Fitting a nanobody to the helices of Bardet-Biedl syndrome 4

The chemical problem at this site on Bardet-Biedl syndrome 4 is that nonpolar side chains lie among glutamates and glutamines on a mostly helical surface. A binder must cover the greasy patches while accommodating their polar neighbours. Every structure and binding effect described here is computed, and however plausible, none has been measured.

Target sequence: YIRKDYETCKAIIKEQLHETQGMCEYAVYVQALIMRLEGKIQHSLELFQSCAILNPQSSDNLKQVARSLFLLGKHKAAIEVYNEAARLNQKDWEISHNLGVCYIYTKDFRSVSAASAQ

Starting nanobody: EVQLVESGGGLVQPGGSLRLSCAASGSIFSVFPMAWYRQAPGKGRELVAGIYMGGSTNYADSVKGRFTISRDNAKNTLYLQMNSLRPEDTAVYYCAFVIETYGGRLSAAYWGQGTLVTVSS

The predicted pose of the binder on its target:
């Protein structure tokens, strides 16, 4: 997946750089991960939001948006985005776990139980 | 792929009202921040109203109290209700998906094609 999609993204980036914005979703995604590891959480959020606009069907992009929102202390917004990510991929137990953490921080233990039951 | 299509522009007299609609495609509509911008003749594009992740709203001072941004997640439609219109509100109005940046600022990431609003006697 990554190697095949990477070569496709490089071709798209080359064409886009010549004509438009020029950023591949994967390159922006990796840059966003690096920014978050460096503690630049707001910049990471901006880049992950860009990824989600480029590929709105990716639950992974929404998970990363929600993670950055959580790290910024925007827990209610993070819950909303995690819920949409869960709608796109109902089998991703990481989303349910992170929702549980968000509900603990907002002191909503009933929602923690509902998320875990999924 | 996201798409944004504005409608509802037209000619209206000063003091009149108009409601703009923006039909959006894509699954991110309900969770992503969106905004209305406008561009008057000979001027740059300016933010008119925004709706943030979490549902809070922000308005340019020049439209505060007269314009209302809202969205209907069931219809994937963003609205701008414009009341008490003035000639200086004449502009092309654009719907956008926006990125929430530092300090609660909004930066447009994807625009619609725009709809013309003319306020004239």
């Amino acid at each position: 997946y990554i190697r095949k999609d990477y070569e496709t993204c490089k071709a798209i980036i080359k064409e886009q750089l010549h004509e438009t914005q020029g950023m591949c979703e994967y390159a922006v995604y990796v840059q966003a991960l690096i920014m978050r590891l460096e503690g630049k959480i707001q910049h990471s959020l901006e880049l992950f939001q860009s990824c989600a606009i480029l590929n709105p069907q990716s639950s992974d992009n929404l998970k990363q948006v929600a993670r950055s929102l959580f790290l910024l202390g925007k827990h209610k917004a993070a819950i909303e985005v995690y819920n949409e990510a869960a709608r796109l991929n109902q089998k991703d137990w990481e989303i349910s776990h992170n929702l549980g953490v968000c509900y603990i921080y907002t002191k909503d233990f009933r929602s923690v139980s509902a998320a875990s039951a999924q | 792929e996201v798409q944004l299509v504005e409608s509802g522009g037209g000619l209206v007299q000063p003091g009149g009202s108009l409601r703009l609609s923006c039909a959006a495609s894509g699954s991110i509509f309900s969770v992503f921040p969106m905004a209305w911008y406008r561009q008057a003749p000979g001027k740059g594009r300016e933010l008119v109203a925004g709706i943030y992740m979490g549902g809070s709203t922000n308005y340019a001072d020049s439209v505060k109290g007269r314009f209302t941004i809202s969205r209907d997640n069931a219809k994937n439609t963003l609205y701008l209700q414009m009341n008490s219109l003035r000639p200086e509100d004449t502009a092309v109005y654009y719907c956008a998906f926006v990125i929430e940046t530092y300090g609660g600022r909004l930066s447009a990431a994807y625009w619609g094609q725009g709809t013309l609003v003319t306020v004239s006697s």

Numbering runs sequentially along each chain, without an antibody scheme. Mutations are always in the nanobody, and each candidate is compared with the parent sequence, the best design so far.

We begin with G54K in CDR2, where Gly54 only grazes the target's Glu80. Predicted binding is weaker, and the model finds no reliable pose. Lysine might seem a natural partner for glutamate, but the turn may need glycine's flexibility or small size.

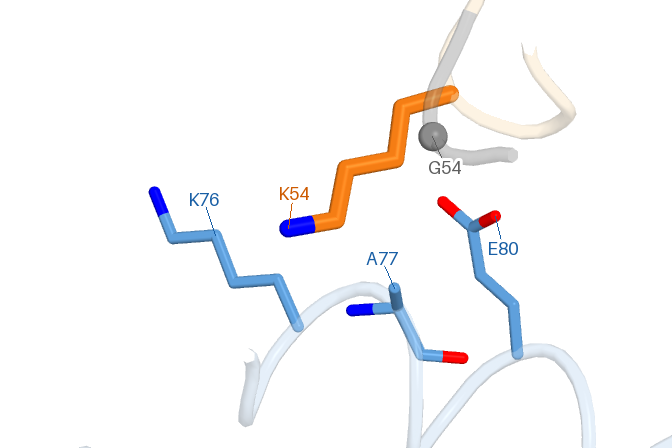
G54K laid onto the parent's pose near target Lys76, Ala77 and Glu80, with old side chains gray, new ones orange and target residues blue. Throughout, dashed lines are the polar contacts of just the one model drawn; the text counts only contacts that most of the models share.

In S30R/M53L/Y102P, Ser30 starts out brushing the target's Glu84, Met53 lies against its Gln49 and Leu69, and Tyr102 against its Gln42. The score is essentially unchanged. Arg30 skims target Glu80 and Val81, Leu53 meets Leu69 and Ala77, and Pro102 has no lasting contact. Gains and losses may cancel, and the parent stays.

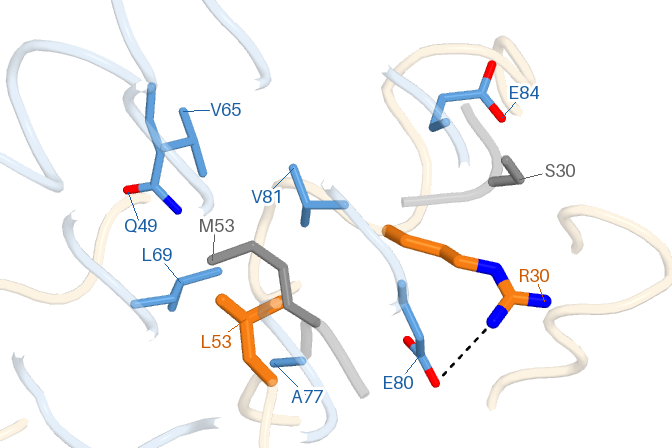
M53L and S30R with target Gln49, Leu69, Ala77, Glu80, Val81 and Glu84.

T101P alters a CDR3 threonine resting on the target's Glu46. This candidate is less likely to bind, by the model, and has no dependable pose. Proline removes a backbone NH and restricts the chain, which could distort the loop.

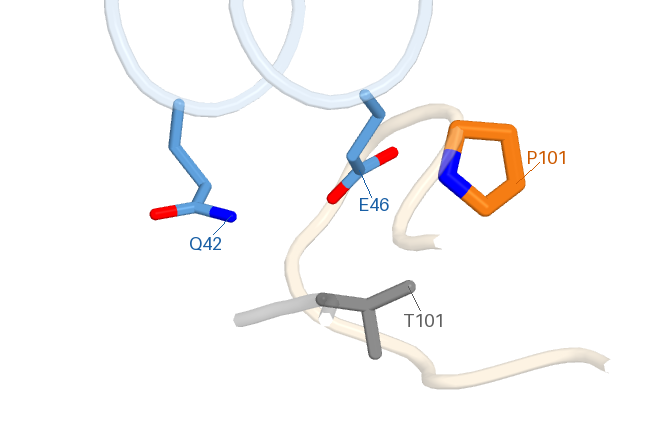
T101P laid onto the parent's pose beside target Gln42 and Glu46.

I99H replaces a CDR3 isoleucine touching the target's Glu46, Gln49 and Ser50. Predicted binding holds about level. Histidine keeps Glu46 and Ser50, hydrogen bonding to the latter, while binder Thr101 loses Glu46. The new bond may merely repay lost packing, and the mutation is not kept.

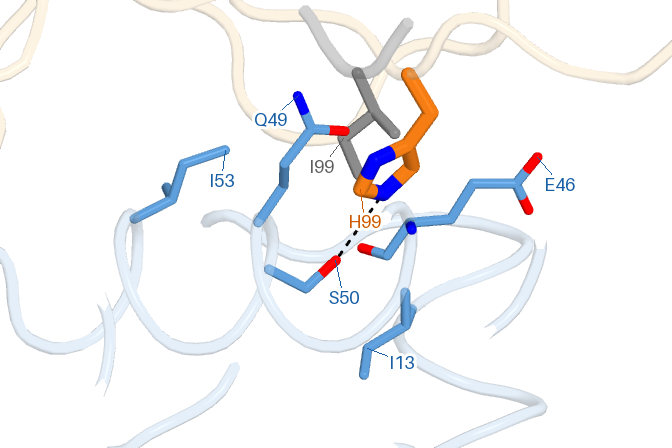
I99H with target Glu46, Gln49 and Ser50.

S30V changes only the CDR1 serine at the fringe of target Glu84. Predicted binding is much stronger, and this becomes the parent sequence. Val30 packs against the target's Glu80 and Val81. Neighbouring Val31 gains a backbone hydrogen bond to target Gln49 and contacts with Leu62 and Val65. A compact nonpolar group probably seats the whole loop better.

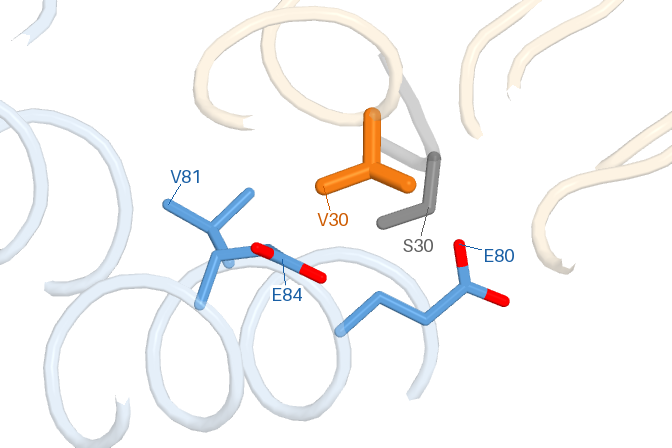
S30V, with the old binder laid onto the new pose, near target Glu80, Val81 and Glu84.

Y110W enlarges a CDR3 ring that now leans on the target's Ile53. By the model, binding is about as likely as before. Tryptophan also reaches target Gln16 and His18, but this polar rim apparently offers little reward, so Tyr110 stays.

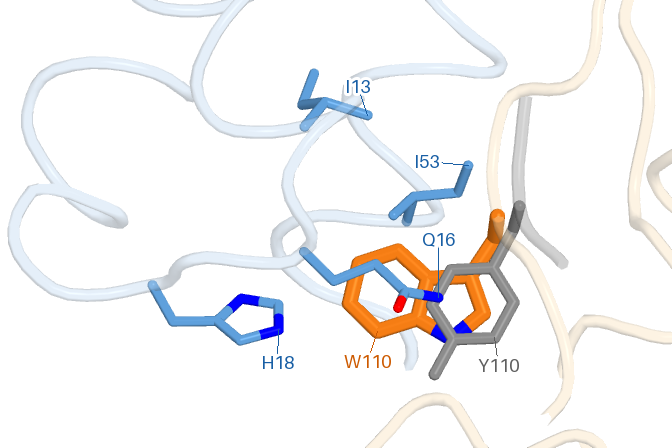
Y110W with target Gln16, His18 and Ile53.

G26F/Y110F pairs that same tyrosine on target Ile53 with a CDR1 glycine that scarcely reaches target Glu84. The candidate is inferior by the score. Phe26 meets the target's Pro56 and Gln57, and Phe110 its Gln16 and Ile53, but framework Asn73 loses a hydrogen bond to target Glu80. CDR1 may have shifted, though neither mutation can be singled out.

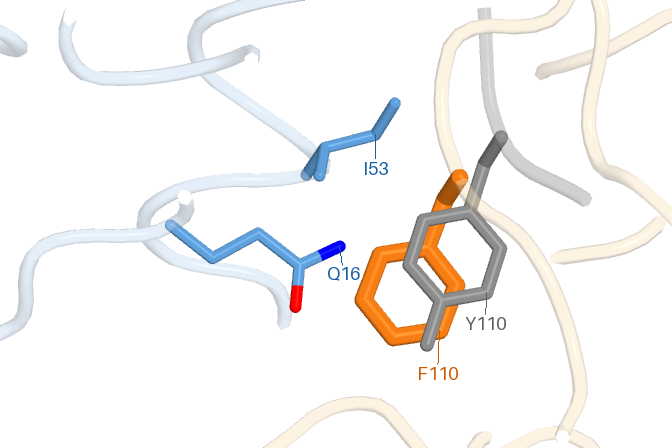
Y110F with target Gln16 and Ile53.

S27T/F32I changes two CDR1 residues: Ser27 hydrogen bonds to the backbone of target Pro56, and Phe32 covers target Gln49 and Ile53. Predicted binding weakens. Both replacements keep those partners, yet binder Val30 loses target Val81 and Tyr110 loses target Ile53, suggesting a looser fit nearby.

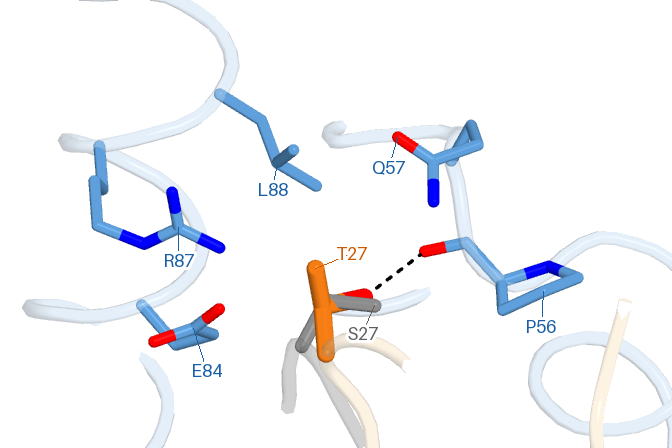
S27T with target Pro56, Gln57 and Leu88.

F32I alone isolates the ring lying on target Gln49 and Ile53. Again the model makes binding less likely. Isoleucine touches the same residues, and binder Tyr110 again loses Ile53. This mutation could thus account for the previous result, perhaps because a branched chain fills the space less well than a flat ring.

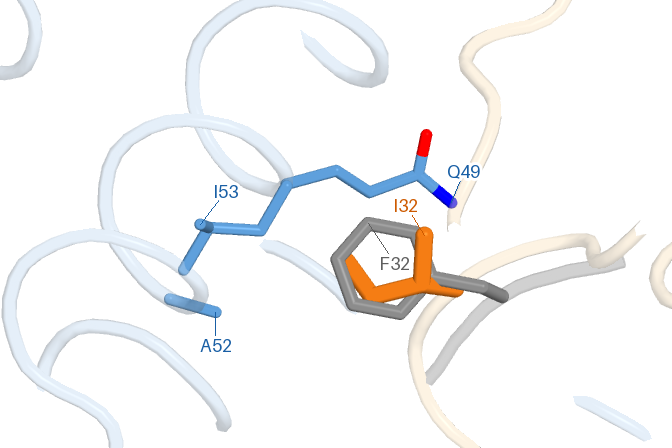
F32I with target Gln49, Ala52 and Ile53.

I99E puts an acid in place of the isoleucine against target Glu46. The result is inferior by the score. Despite small packing gains elsewhere, Glu99 sits close to Glu46, and repulsion between the carboxylates is the likely cost.

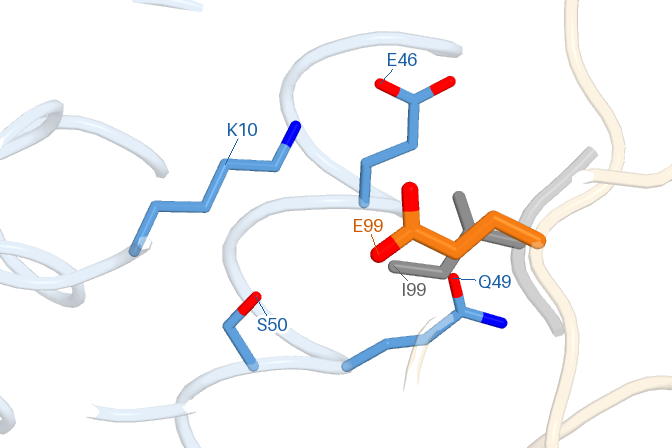
I99E with target Lys10, Glu46, Gln49 and Ser50.

S107D changes a CDR3 serine with no consistent target partner. Predicted binding is far weaker. Asp107 only brushes target Lys14, while binder Val30 and Asn73 both lose target Glu80. The binder may shift as a whole, but the local contact does not explain so large a drop.

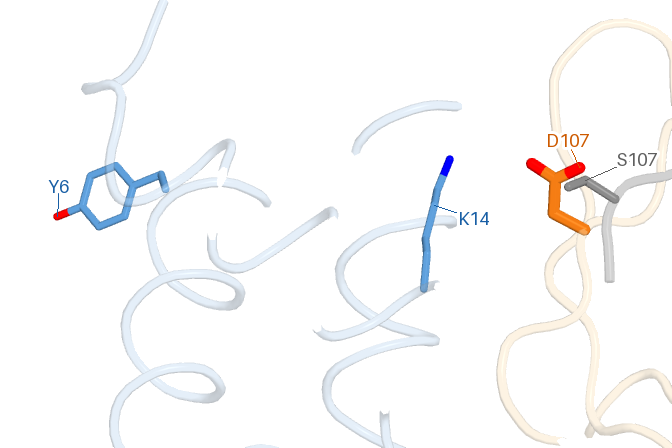
S107D with target Tyr6 and Lys14.

F32Y/E100N/R105G alters the ring on target Gln49 and Ile53, an arginine without steady contacts, and Glu100, which forms a salt bridge with target Lys74 and a backbone hydrogen bond to Gln42. The candidate is much less likely to bind, by the model, and no convincing pose emerges. A buried hydroxyl, the missing charge or a floppier CDR3 could each contribute.

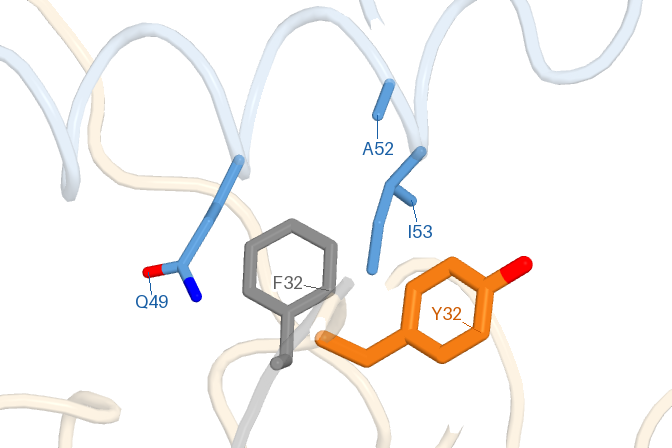
F32Y with target Gln49, Ala52 and Ile53.

F32Q swaps the ring over target Gln49 and Ile53 for an amide. The score marks it as greatly inferior, with no trustworthy pose. Glutamine fares worse than isoleucine, suggesting that this position needs nonpolar character as well as shape.

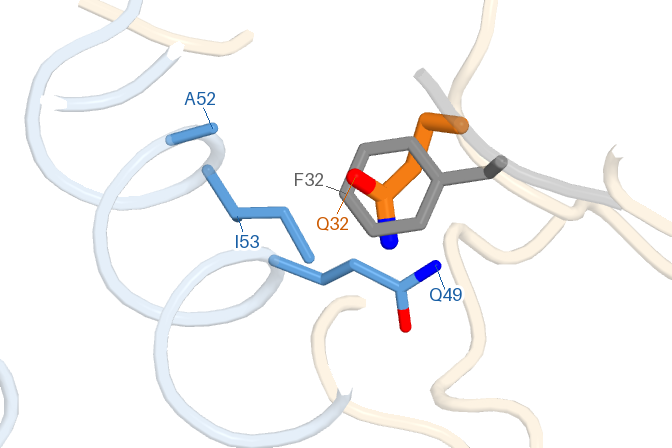
F32Q with target Gln49, Ala52 and Ile53.

In V31A/A109M, Val31 begins against target Leu62 and Val65, its backbone bonded to Gln49, while Ala109 in CDR3 barely reaches target Ile53. Predicted binding is stronger, and both mutations enter the parent sequence. Ala31 keeps the hydrogen bond and touches target Val81, while Met109 reaches target Ser50. Trimming one loop and extending another may improve the fit, but the credit cannot be divided.

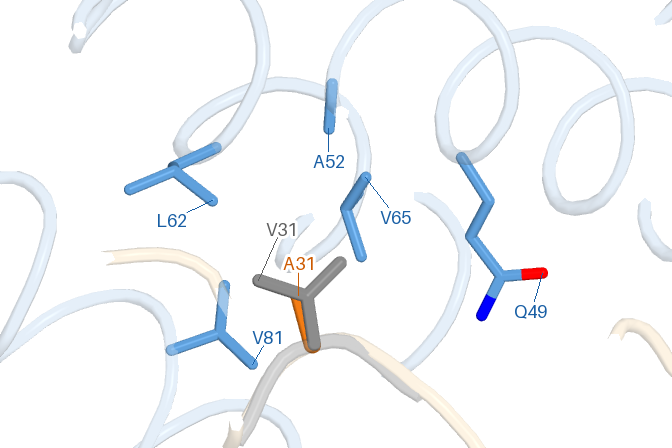
V31A with target Gln49, Leu62, Val65 and Val81.

M53L/I99Y/Y102S changes Met53 on target Leu69, Ile99 on target Glu46 and Gln49, and Tyr102, now without a stable partner. It is superior by the score and becomes the parent sequence. Leu53 retains Leu69, Tyr99 retains Glu46, and Ser102 stays free. Binder Met109 gains target Gln49 and Ile53, and Tyr110 regains Ile53, so the shared benefit may come from CDR3 settling more closely.

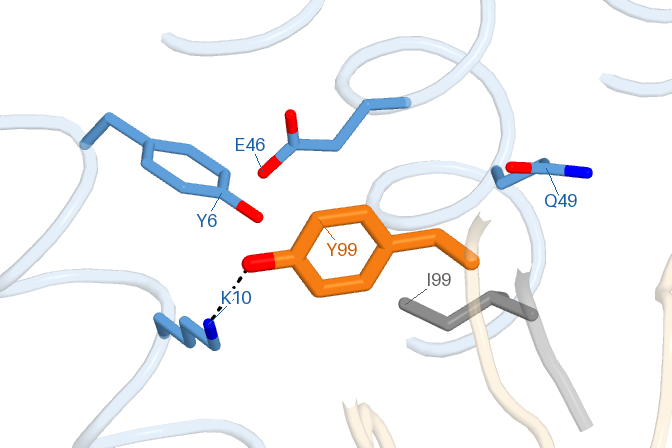
I99Y with target Tyr6, Lys10, Glu46 and Gln49.

F32L/Y99S/E100Y replaces Phe32 on target Gln49, Ala52 and Ile53, Tyr99 on target Glu46, and Glu100, paired with target Lys74 and Gln42. Predicted binding falls sharply. Leu32 loses Ala52, Ser99 hardly reaches Glu46, and Tyr100 only grazes Gln42, with no salt bridge. Several supports weaken together, so none can take the blame alone.

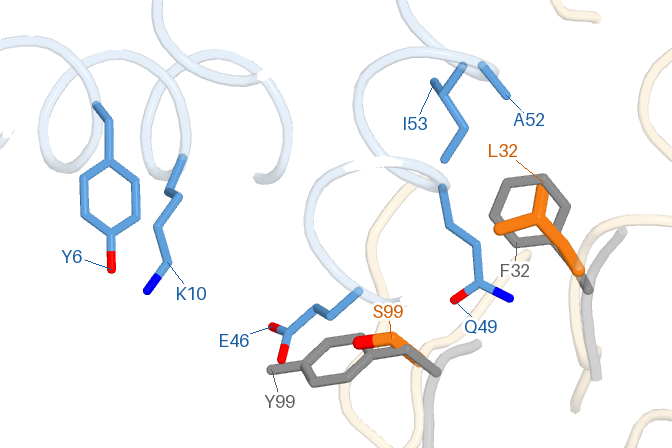
F32L and Y99S with target Glu46, Gln49, Ala52 and Ile53.

S27H/V30E changes Ser27, which bonds to the target's Pro56 backbone and touches Leu88, and Val30, seated on target Glu80 and Val81. By the model, binding is far less likely. His27 hydrogen bonds to target Gln57 and Glu84 instead, while Glu30 lies near Glu84's like charge. Repulsion and lost valine packing plausibly outweigh the new bonds, though histidine may also contribute.

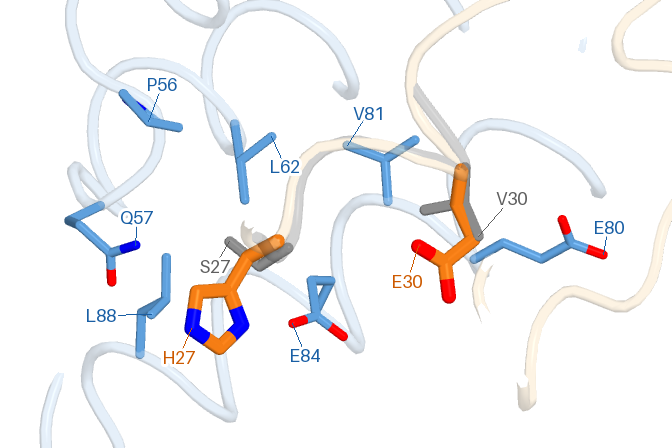
S27H and V30E with target Pro56, Gln57, Glu80, Val81 and Glu84.

The best design carries S30V/V31A/M53L/I99Y/Y102S/A109M. Its predicted binding is much stronger than that of the starting nanobody, and its interface is modelled with confidence.

Final sequence: EVQLVESGGGLVQPGGSLRLSCAASGSIFVAFPMAWYRQAPGKGRELVAGIYLGGSTNYADSVKGRFTISRDNAKNTLYLQMNSLRPEDTAVYYCAFVYETSGGRLSAMYWGQGTLVTVSS

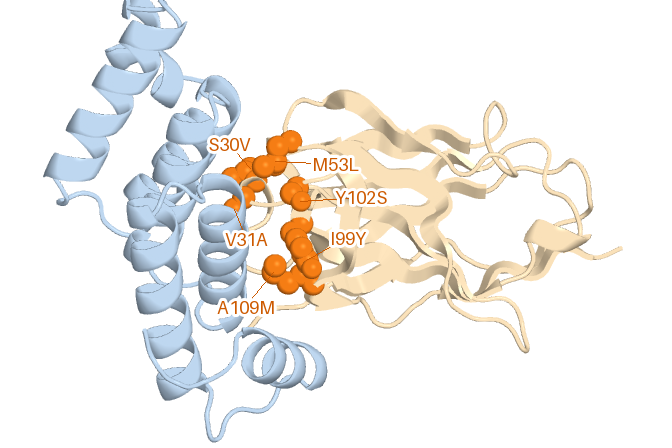
The final complex, with the target pale blue, the binder pale orange and side chains that differ from the start as orange spheres.

The predictions favor a nonpolar cover over the target's Gln49, Ala52 and Ile53. Binder Phe32 is central, outperforming both isoleucine and glutamine, and Val2, Ile28, Phe97, Met109 and Tyr110 join it around Ile53. The clearest single gain comes from a compact hydrophobic residue at binder position 30, against target Glu80 and Val81. The best design also has a small residue at 31, an aliphatic one at 53 facing target Leu69, and a bulky uncharged one at 99 over target Glu46, though its choices there arrived in combinations.

Around this core, the predictions favor keeping the polar links from binder Ser27 to the target's Pro56 backbone, the Ala31 backbone to Gln49, Asn73 to Glu80, and Glu100 to Lys74 and Gln42. They disfavor acids facing target Glu46 or Glu84, as well as lysine at binder position 54, proline at 101 and aspartate at 107. Extra contacts at the rim, as with tryptophan at 110, bring no predicted gain on their own.